# Antibody replacements against a DUF2635 domain-containing protein

The target, a DUF2635 domain-containing protein: MLVKAAPNIKFPREDKPRNYIEQEPVDVPESAYYHRALLDGDLVPADAVTQAAPAPTAPSAPKPKADTASQASAD

The starting antibody Fv: VH: EVQLVESGGGLVQPKGSLKLSCAASGFTFSNILMNWVRQAPGKGLEWVARIVPKSKNYATYYADSVKDRFTISRDDSQSMLYLQMNNLKTEDTAMYYCVRRGDGTENVISELPFEYWGQGTLVTVSA VL: DIQMTQSTSSLSASLGDRVTISCRASQDISGFLNWYQQKPDGTVKVLIYYADKLQSGVPSRFSGSGSGTDYSLTISNLEQEDIATYFCQQTYLDPLTFGGGTKLEIK

Predicted starting complex, target first:
Amino acid sequence: MLVKAAPNIKFPREDKPRNYIEQEPVDVPESAYYHRALLDGDLVPADAVTQAAPAPTAPSAPKPKADTASQASAD
Amino acid sequence: EVQLVESGGGLVQPKGSLKLSCAASGFTFSNILMNWVRQAPGKGLEWVARIVPKSKNYATYYADSVKDRFTISRDDSQSMLYLQMNNLKTEDTAMYYCVRRGDGTENVISELPFEYWGQGTLVTVSA
Amino acid sequence: DIQMTQSTSSLSASLGDRVTISCRASQDISGFLNWYQQKPDGTVKVLIYYADKLQSGVPSRFSGSGSGTDYSLTISNLEQEDIATYFCQQTYLDPLTFGGGTKLEIK
Repeated sequence: MLVKAAPNIKFPREDKPRNYIEQEPVDVPESAYYHRALLDGDLVPADAVTQAAPAPTAPSAPKPKADTASQASAD
Repeated sequence: EVQLVESGGGLVQPKGSLKLSCAASGFTFSNILMNWVRQAPGKGLEWVARIVPKSKNYATYYADSVKDRFTISRDDSQSMLYLQMNNLKTEDTAMYYCVRRGDGTENVISELPFEYWGQGTLVTVSA
Repeated sequence: DIQMTQSTSSLSASLGDRVTISCRASQDISGFLNWYQQKPDGTVKVLIYYADKLQSGVPSRFSGSGSGTDYSLTISNLEQEDIATYFCQQTYLDPLTFGGGTKLEIK
């Protein structure tokens, strides 16, 4: 999957933790390590051609997922 | 300077509830992922929960030991972090710390250690 | 979950000594390991991150090493202020987990 770091973030590579993903897009394995980074917001999809992250939200009709009893979904 | 001050600890009976607070200052709280860590008396450290910033829809993550009983939340307008604890058990007795990752220098280096710790608030769950 | 084991729960040494504290992960954590110091008053500070990087403001007598599953913290020229409990922590995968701690006492 193609990712880049969020603005002003250096994110360590899984295979070489002293090498950082920055603003230049990088192709990385789909691993639990990188998926956590996407969920935490430290990495973002950098796909200019296709959607890189499988978003659970459908793009066609806006359905609010923010009806959870707790917080988390503010959009 | 970064400051984190916990409050709301106390004595509570099993199956009771308690809400912890953490007042944050000295940084832009709304941009920062926040955590709770606890330490049972005479024991080691245990990560409890984290909540991400608004840009990731305030997503939350929990240790299995507290999942479905604890709720982490935040109020960015007041720079407050919360931990709602329900159905408390004696094994939840601990000092609860509000913690934040380090931010490096010019750029935030992700996965940095927990650099900033509050002084903790004690929760005692006892019949 | 990744279990972190510090096999030595307490350690006694003399001022000026060199001590080594071990930490073992239940799987390869690729160097995503931190070391923390908890003073007797309960205050916690980070010493080492990414296995061997010294945190700013930490004395150079502290050093970290290791890879894969086996990691160590070394304290050279032990000083009175080093009386503390030392914890390792992995940040490779959720849940973030800590070792059980090693209490260091000075004779």

Residues are numbered sequentially along each chain. The site on the target combines a loop region, Asn8 to Tyr20, with a largely helical stretch, Ala32 to Asp42. All structures and outcomes here are computed, not measured, with each effect judged by comparing modelled interfaces. Each variant is built on and compared with the reference, the best design so far.

## Heavy Val108Asp and light Phe32Glu

What happens with acids at these CDR-H3 and CDR-L1 positions?

Prediction: Computed binding drops sharply, and no reliable pose emerges. Val108 only grazes target Ile9 and Lys10, whereas Phe32 packs against Pro12, Pro17 and Tyr33. A carboxylate probably suits that nonpolar patch poorly, though either replacement could be responsible.

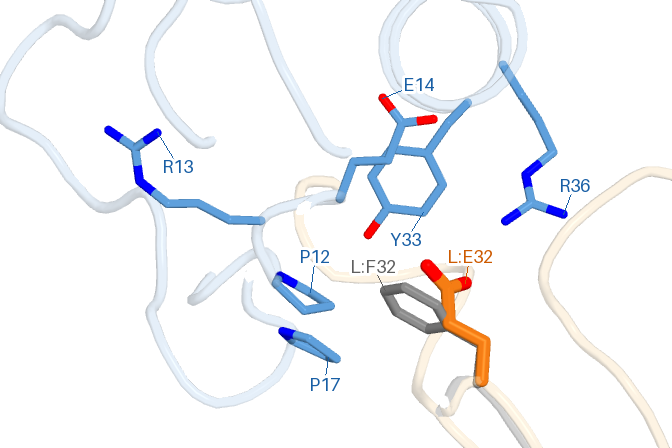
Light Phe32Glu overlaid on the reference pose near target Pro12, Pro17 and Tyr33, with the old side chain gray, the new one orange and target residues blue. In every panel, a dashed line is a polar contact in that particular model; the text counts only contacts that most of the models share.

## Light Tyr50Pro

How does proline fare in CDR-L2?

Prediction: The variant is predicted to bind better and becomes the reference. Tyr50 only brushes target Pro17 and Arg18, while proline packs against Arg18 in a shifted pose. The compact ring may let this loop settle closer.

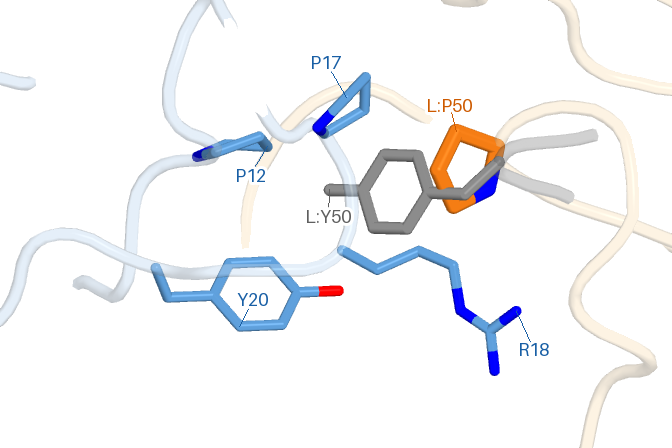
Light Tyr50Pro with target Pro17 and Arg18.

## Heavy Ser110Lys and light Tyr92Phe

What follows from adding a charge to CDR-H3 and removing a hydroxyl from CDR-L3?

Prediction: The model finds binding far less likely. Ser110 hardly reaches target Lys10, whereas lysine lies against Ile9, Phe11 and Asp42 in an altered pose. Phe92 still packs on target Glu14 but loses tyrosine's hydrogen bond to it, the Tyr33 packing and the backbone hydrogen bond to Arg36. Those losses may matter, but neither replacement is isolated.

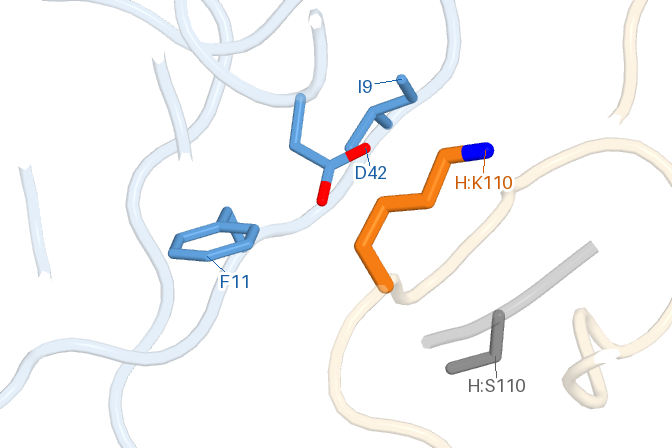
Heavy Ser110Lys near target Ile9, Phe11 and Asp42, with the old binder overlaid on the new pose.

## Light Tyr92Met

What does methionine do at this CDR-L3 position?

Prediction: Computed binding falls steeply, leaving no dependable pose. Methionine has neither a hydroxyl for target Glu14 nor a ring to lay against Tyr33, which suggests that tyrosine's combination is important here.

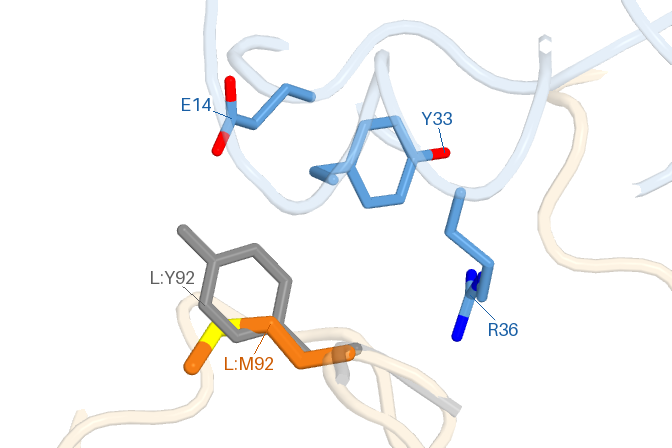
Light Tyr92Met overlaid on the reference pose near target Glu14, Tyr33 and Arg36.

## Light Asp52Glu

Does the length of this CDR-L2 acid matter?

Prediction: Computed binding is about the same, so the reference stays. Aspartate's salt bridge with target Arg18 gives way to a glancing contact, and light Tyr92 loses its backbone hydrogen bond to Arg36. The contacts do not explain why this costs so little.

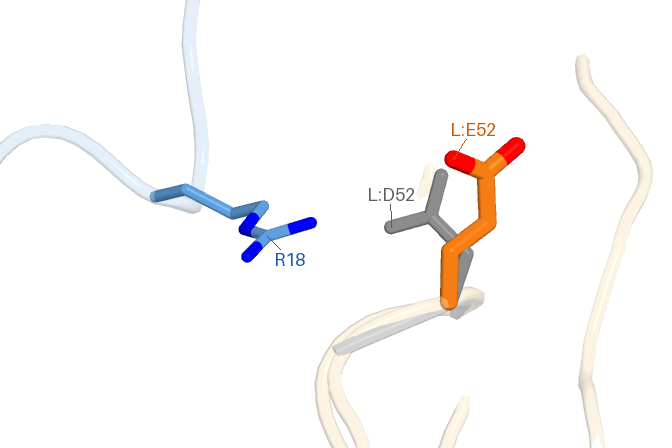
Light Asp52Glu with target Arg18.

## Heavy Glu111Arg

What does reversing a CDR-H3 charge do?

Prediction: The replacement is computed to be strongly unfavorable, with no trustworthy pose. Glu111 packs on target Phe11 and Pro12 and sits near the like-charged Asp42, so a positive charge might seem helpful. Arginine may instead be too bulky, or be repelled by nearby Lys10 and Arg36.

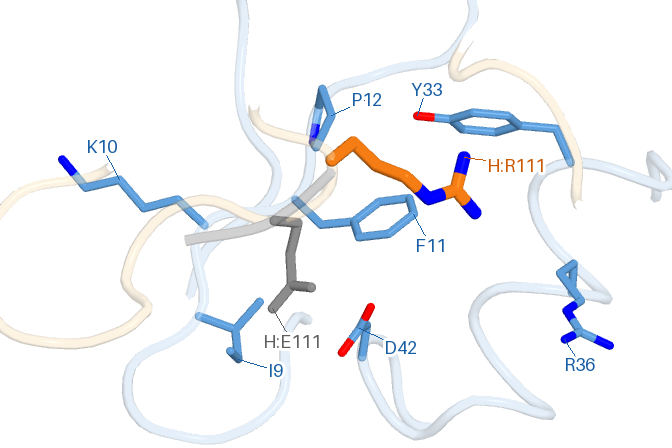
Heavy Glu111Arg with target Lys10, Phe11, Pro12, Arg36 and Asp42.

## Light Leu93Tyr

How does an aromatic ring fare at this CDR-L3 position?

Prediction: The variant is predicted to bind worse. Leucine rests on target Ala32 and Tyr33, while tyrosine merely skims Arg36 after the pose moves. The larger ring probably fits that helical surface less well.

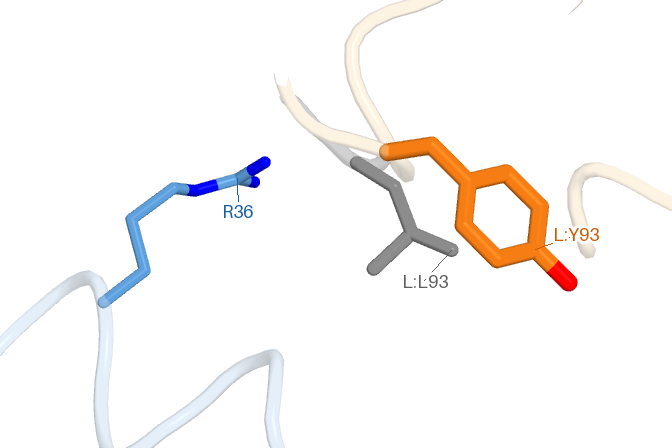
Light Leu93Tyr near target Arg36, with the old binder overlaid on the new pose.

## Heavy Val108Gly and light Ser30Asn

What comes of glycine in CDR-H3 together with asparagine in CDR-L1?

Prediction: Computed binding goes up, and both replacements enter the reference. Val108 grazes target Asn8 and Lys10, whereas glycine forms a backbone-to-backbone hydrogen bond with Lys10, perhaps through its greater flexibility. Light position 30 stays in faint contact with Glu14 and Pro17. The contacts point toward glycine, but its share is untested.

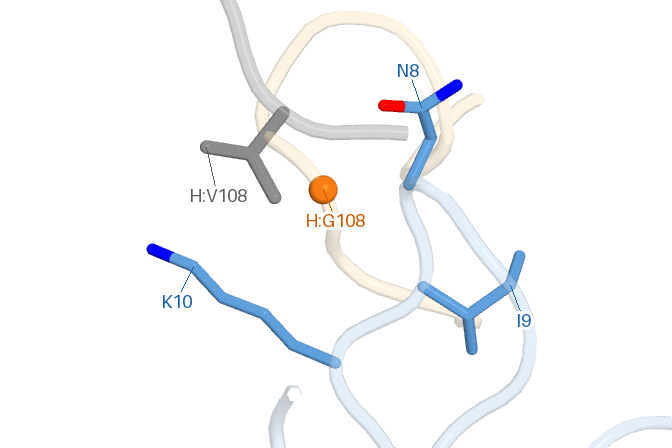
Heavy Val108Gly with target Asn8, Ile9 and Lys10.

## Heavy Glu106Asp

What is the effect of shortening this CDR-H3 acid?

Prediction: Predicted binding is essentially unchanged, and the reference is kept. The pose shifts, but neither residue makes lasting contact with the target, which probably explains the tolerance.

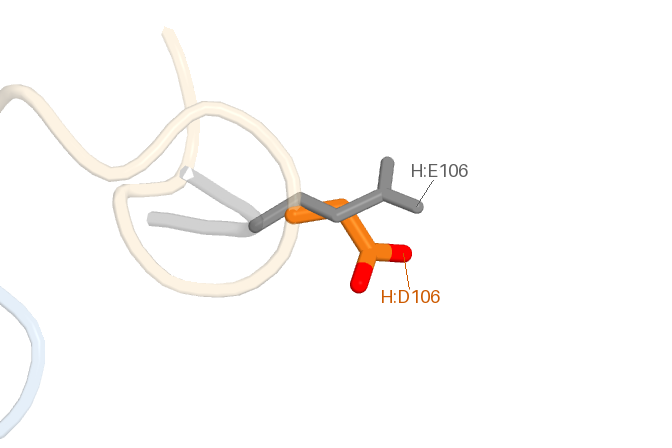
Heavy Glu106Asp, with no target residue close enough to draw.

## Light Lys53Thr

What happens when CDR-L2 gives up a positive charge?

Prediction: The replacement is computed to be roughly neutral and is not adopted. Both side chains only brush target Arg18, although the pose moves. Removing a like charge from so marginal a contact apparently offers little.

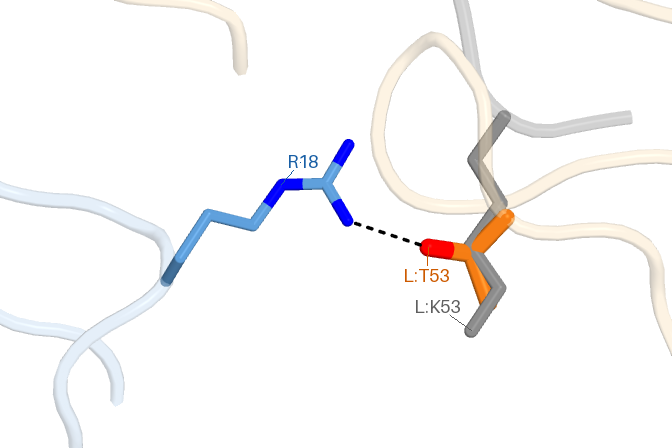
Light Lys53Thr with target Arg18.

## Light Thr91Ser

Does one methyl group in CDR-L3 make a difference?

Prediction: By the model, this variant is more likely to bind, and it becomes the reference. The backbone hydrogen bond to target Arg36 persists, while the pose adjusts and heavy Leu112 gains packing on Phe11. The benefit may therefore be indirect, with the smaller residue allowing a closer fit elsewhere.

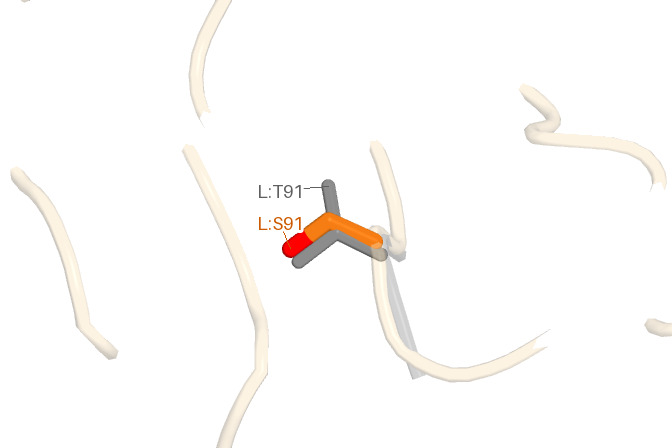
Light Thr91Ser, with no target residue close enough to draw.

## Light Ser91Asp

How does an acid fare at the same position?

Prediction: Predicted binding is far worse, and the model settles on no convincing pose. Although target Arg36 is positive, Ser91 bonds to it through the backbone. A carboxylate may be crowded or buried here without reaching that charge.

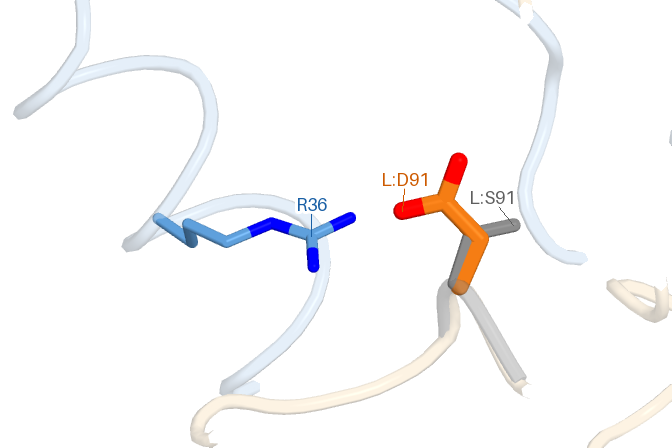
Light Ser91Asp overlaid on the reference pose near target Arg36.

## Heavy Val52Arg and light Leu93Ile

What results from arginine in CDR-H2 and isoleucine in CDR-L3?

Prediction: Computed binding goes down sharply, with no reliable pose. Val52 lightly touches target Leu39 and Asp40, and Leu93 packs on Ala32 and Tyr33. Arginine could crowd the first spot, or isoleucine's branching could disturb the second; the two effects cannot be separated.

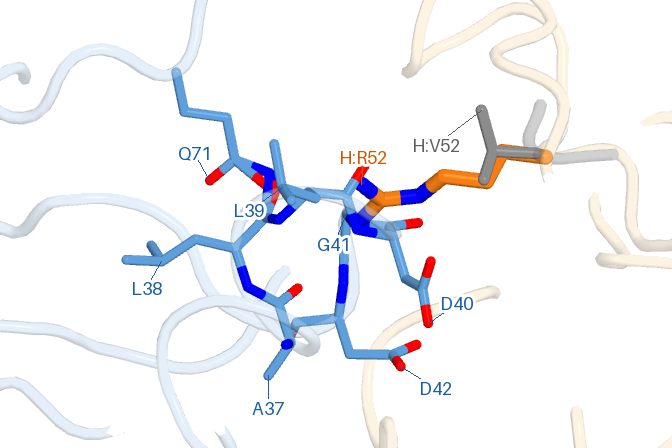
Heavy Val52Arg overlaid on the reference pose near target Leu39 and Asp40.

## Light Asp52Trp and Asp94Ser

What happens when CDR-L2 and CDR-L3 each lose an acid?

Prediction: The pair is computed to be highly unfavorable. Trp52 trades the salt bridge with target Arg18 for packing, and Ser94 packs on Arg36 as aspartate does. In the shifted pose, heavy Ser110 gains contact with Ile9, but heavy Leu112 leaves Phe11 and light Pro50 leaves Pro17. Since Asp52Glu loses the same bridge harmlessly, added bulk or reduced negative charge seems a likelier cause.

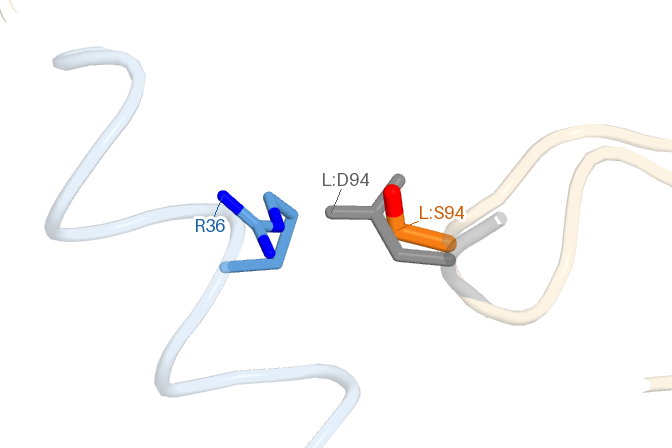
Light Asp94Ser near target Arg36, with the old binder overlaid on the new pose.

## Heavy Asn107Thr, Ile109Val and Ser110Ile

How do these neighboring CDR-H3 replacements fare together?

Prediction: The variant is predicted to bind better and becomes the reference. Position 107 goes from no lasting contact to grazing target Lys10. Val109 packs on Lys10 and Tyr20, where isoleucine only brushes Lys10. Ser110 skims Lys10 and Pro12, whereas Ile110 packs on Ile9 and Phe11 and bonds to Lys10 backbone to backbone. These branched residues plausibly favor an extended strand alongside the target loop, though the credit belongs to the group.

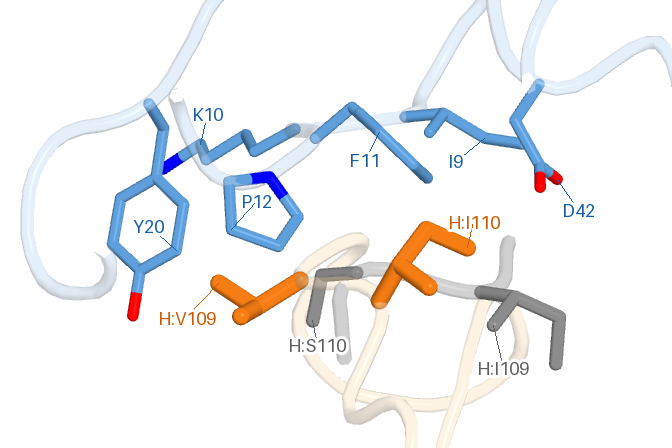
Heavy Ser110Ile and Ile109Val with target Ile9, Lys10, Phe11 and Tyr20.

## Heavy Lys56Gln and light Pro50Tyr

What follows from glutamine in CDR-H2 and a return to tyrosine in CDR-L2?

Prediction: Binding becomes less likely, by the model. Gln56 keeps lysine's hydrogen bond to the target Leu38 backbone, adds one to Leu39, and packs on Asp40 and Gly41 instead of Leu39 and Gly41. Tyr50 exchanges Pro17 and Arg18 for Pro12, and as the pose shifts, heavy Leu112 loses Phe11 and Pro12. The earlier Tyr50Pro result makes tyrosine the likelier cause, without clearing glutamine.

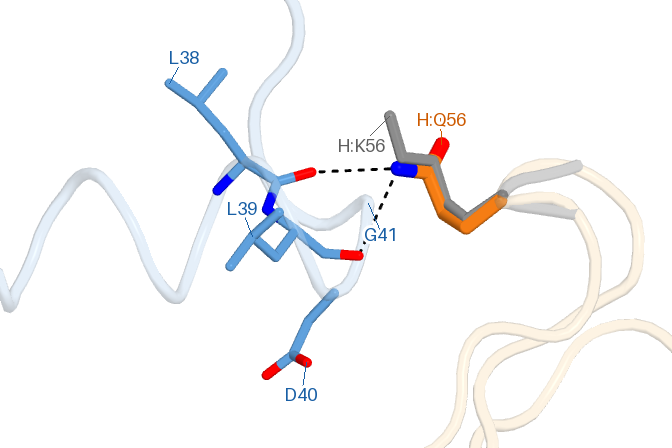
Heavy Lys56Gln near target Leu38, Leu39, Asp40 and Gly41, with the old binder overlaid on the new pose.

## Heavy Arg50Asn

What does a neutral amide do at this CDR-H2 position?

Prediction: Computed binding plunges, and no dependable pose remains. Arg50 forms a salt bridge with target Asp40, and asparagine probably lacks both the charge and the reach to substitute.

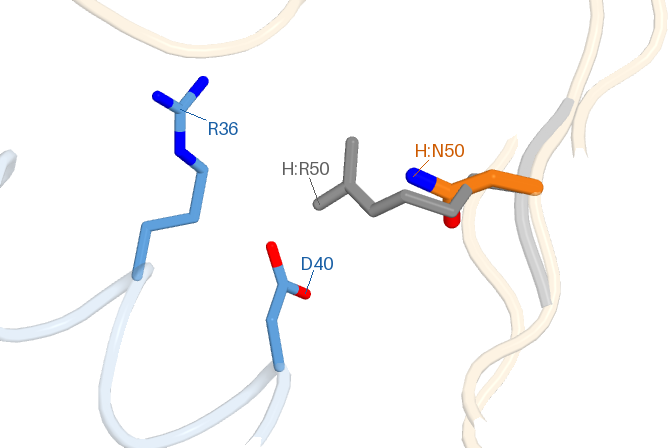
Heavy Arg50Asn overlaid on the reference pose near target Arg36 and Asp40.

## The final design

The best design overall carries heavy Asn107Thr, Val108Gly, Ile109Val and Ser110Ile, with light Ser30Asn, Tyr50Pro and Thr91Ser. It is predicted to bind far better than the start, with a confidently modelled interface.

Its sequence: VH: EVQLVESGGGLVQPKGSLKLSCAASGFTFSNILMNWVRQAPGKGLEWVARIVPKSKNYATYYADSVKDRFTISRDDSQSMLYLQMNNLKTEDTAMYYCVRRGDGTETGVIELPFEYWGQGTLVTVSA VL: DIQMTQSTSSLSASLGDRVTISCRASQDINGFLNWYQQKPDGTVKVLIYPADKLQSGVPSRFSGSGSGTDYSLTISNLEQEDIATYFCQQSYLDPLTFGGGTKLEIK

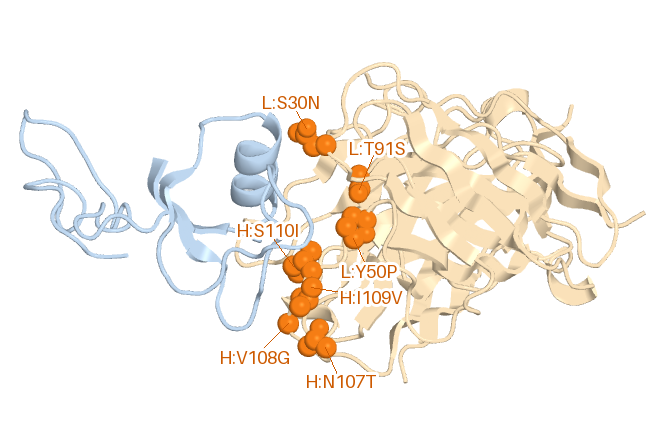
The final complex, with the target pale blue, the binder pale orange and side chains that differ from the start as orange spheres.

## What this target wants

The predictions favor positive partners for the target's acidic end: heavy Arg50 for Asp40 and, untested here, heavy Arg101 for Asp42. Along target Ile9 to Pro12, they favor backbone pairing and nonpolar packing, supplied by heavy Gly108, Val109, Ile110 and Leu112.

On the light chain, the model prefers compact Pro50 against target Pro17 and Arg18, small neutral Ser91 near Arg36, Tyr92 with its ring and hydroxyl at Glu14 and Tyr33, and Leu93 on Ala32 and Tyr33. Aromatic Phe32 covers both target prolines and appears worth keeping. Heavy 106 and light 52 and 53 tolerate the modest replacements tried.

The predictions argue against extra bulk at light 50 or 93, an acid at light 91, arginine at heavy 111, and giving up heavy Arg50 or light Tyr92. An opposite charge nearby on the target is not enough reason to introduce a charged side chain.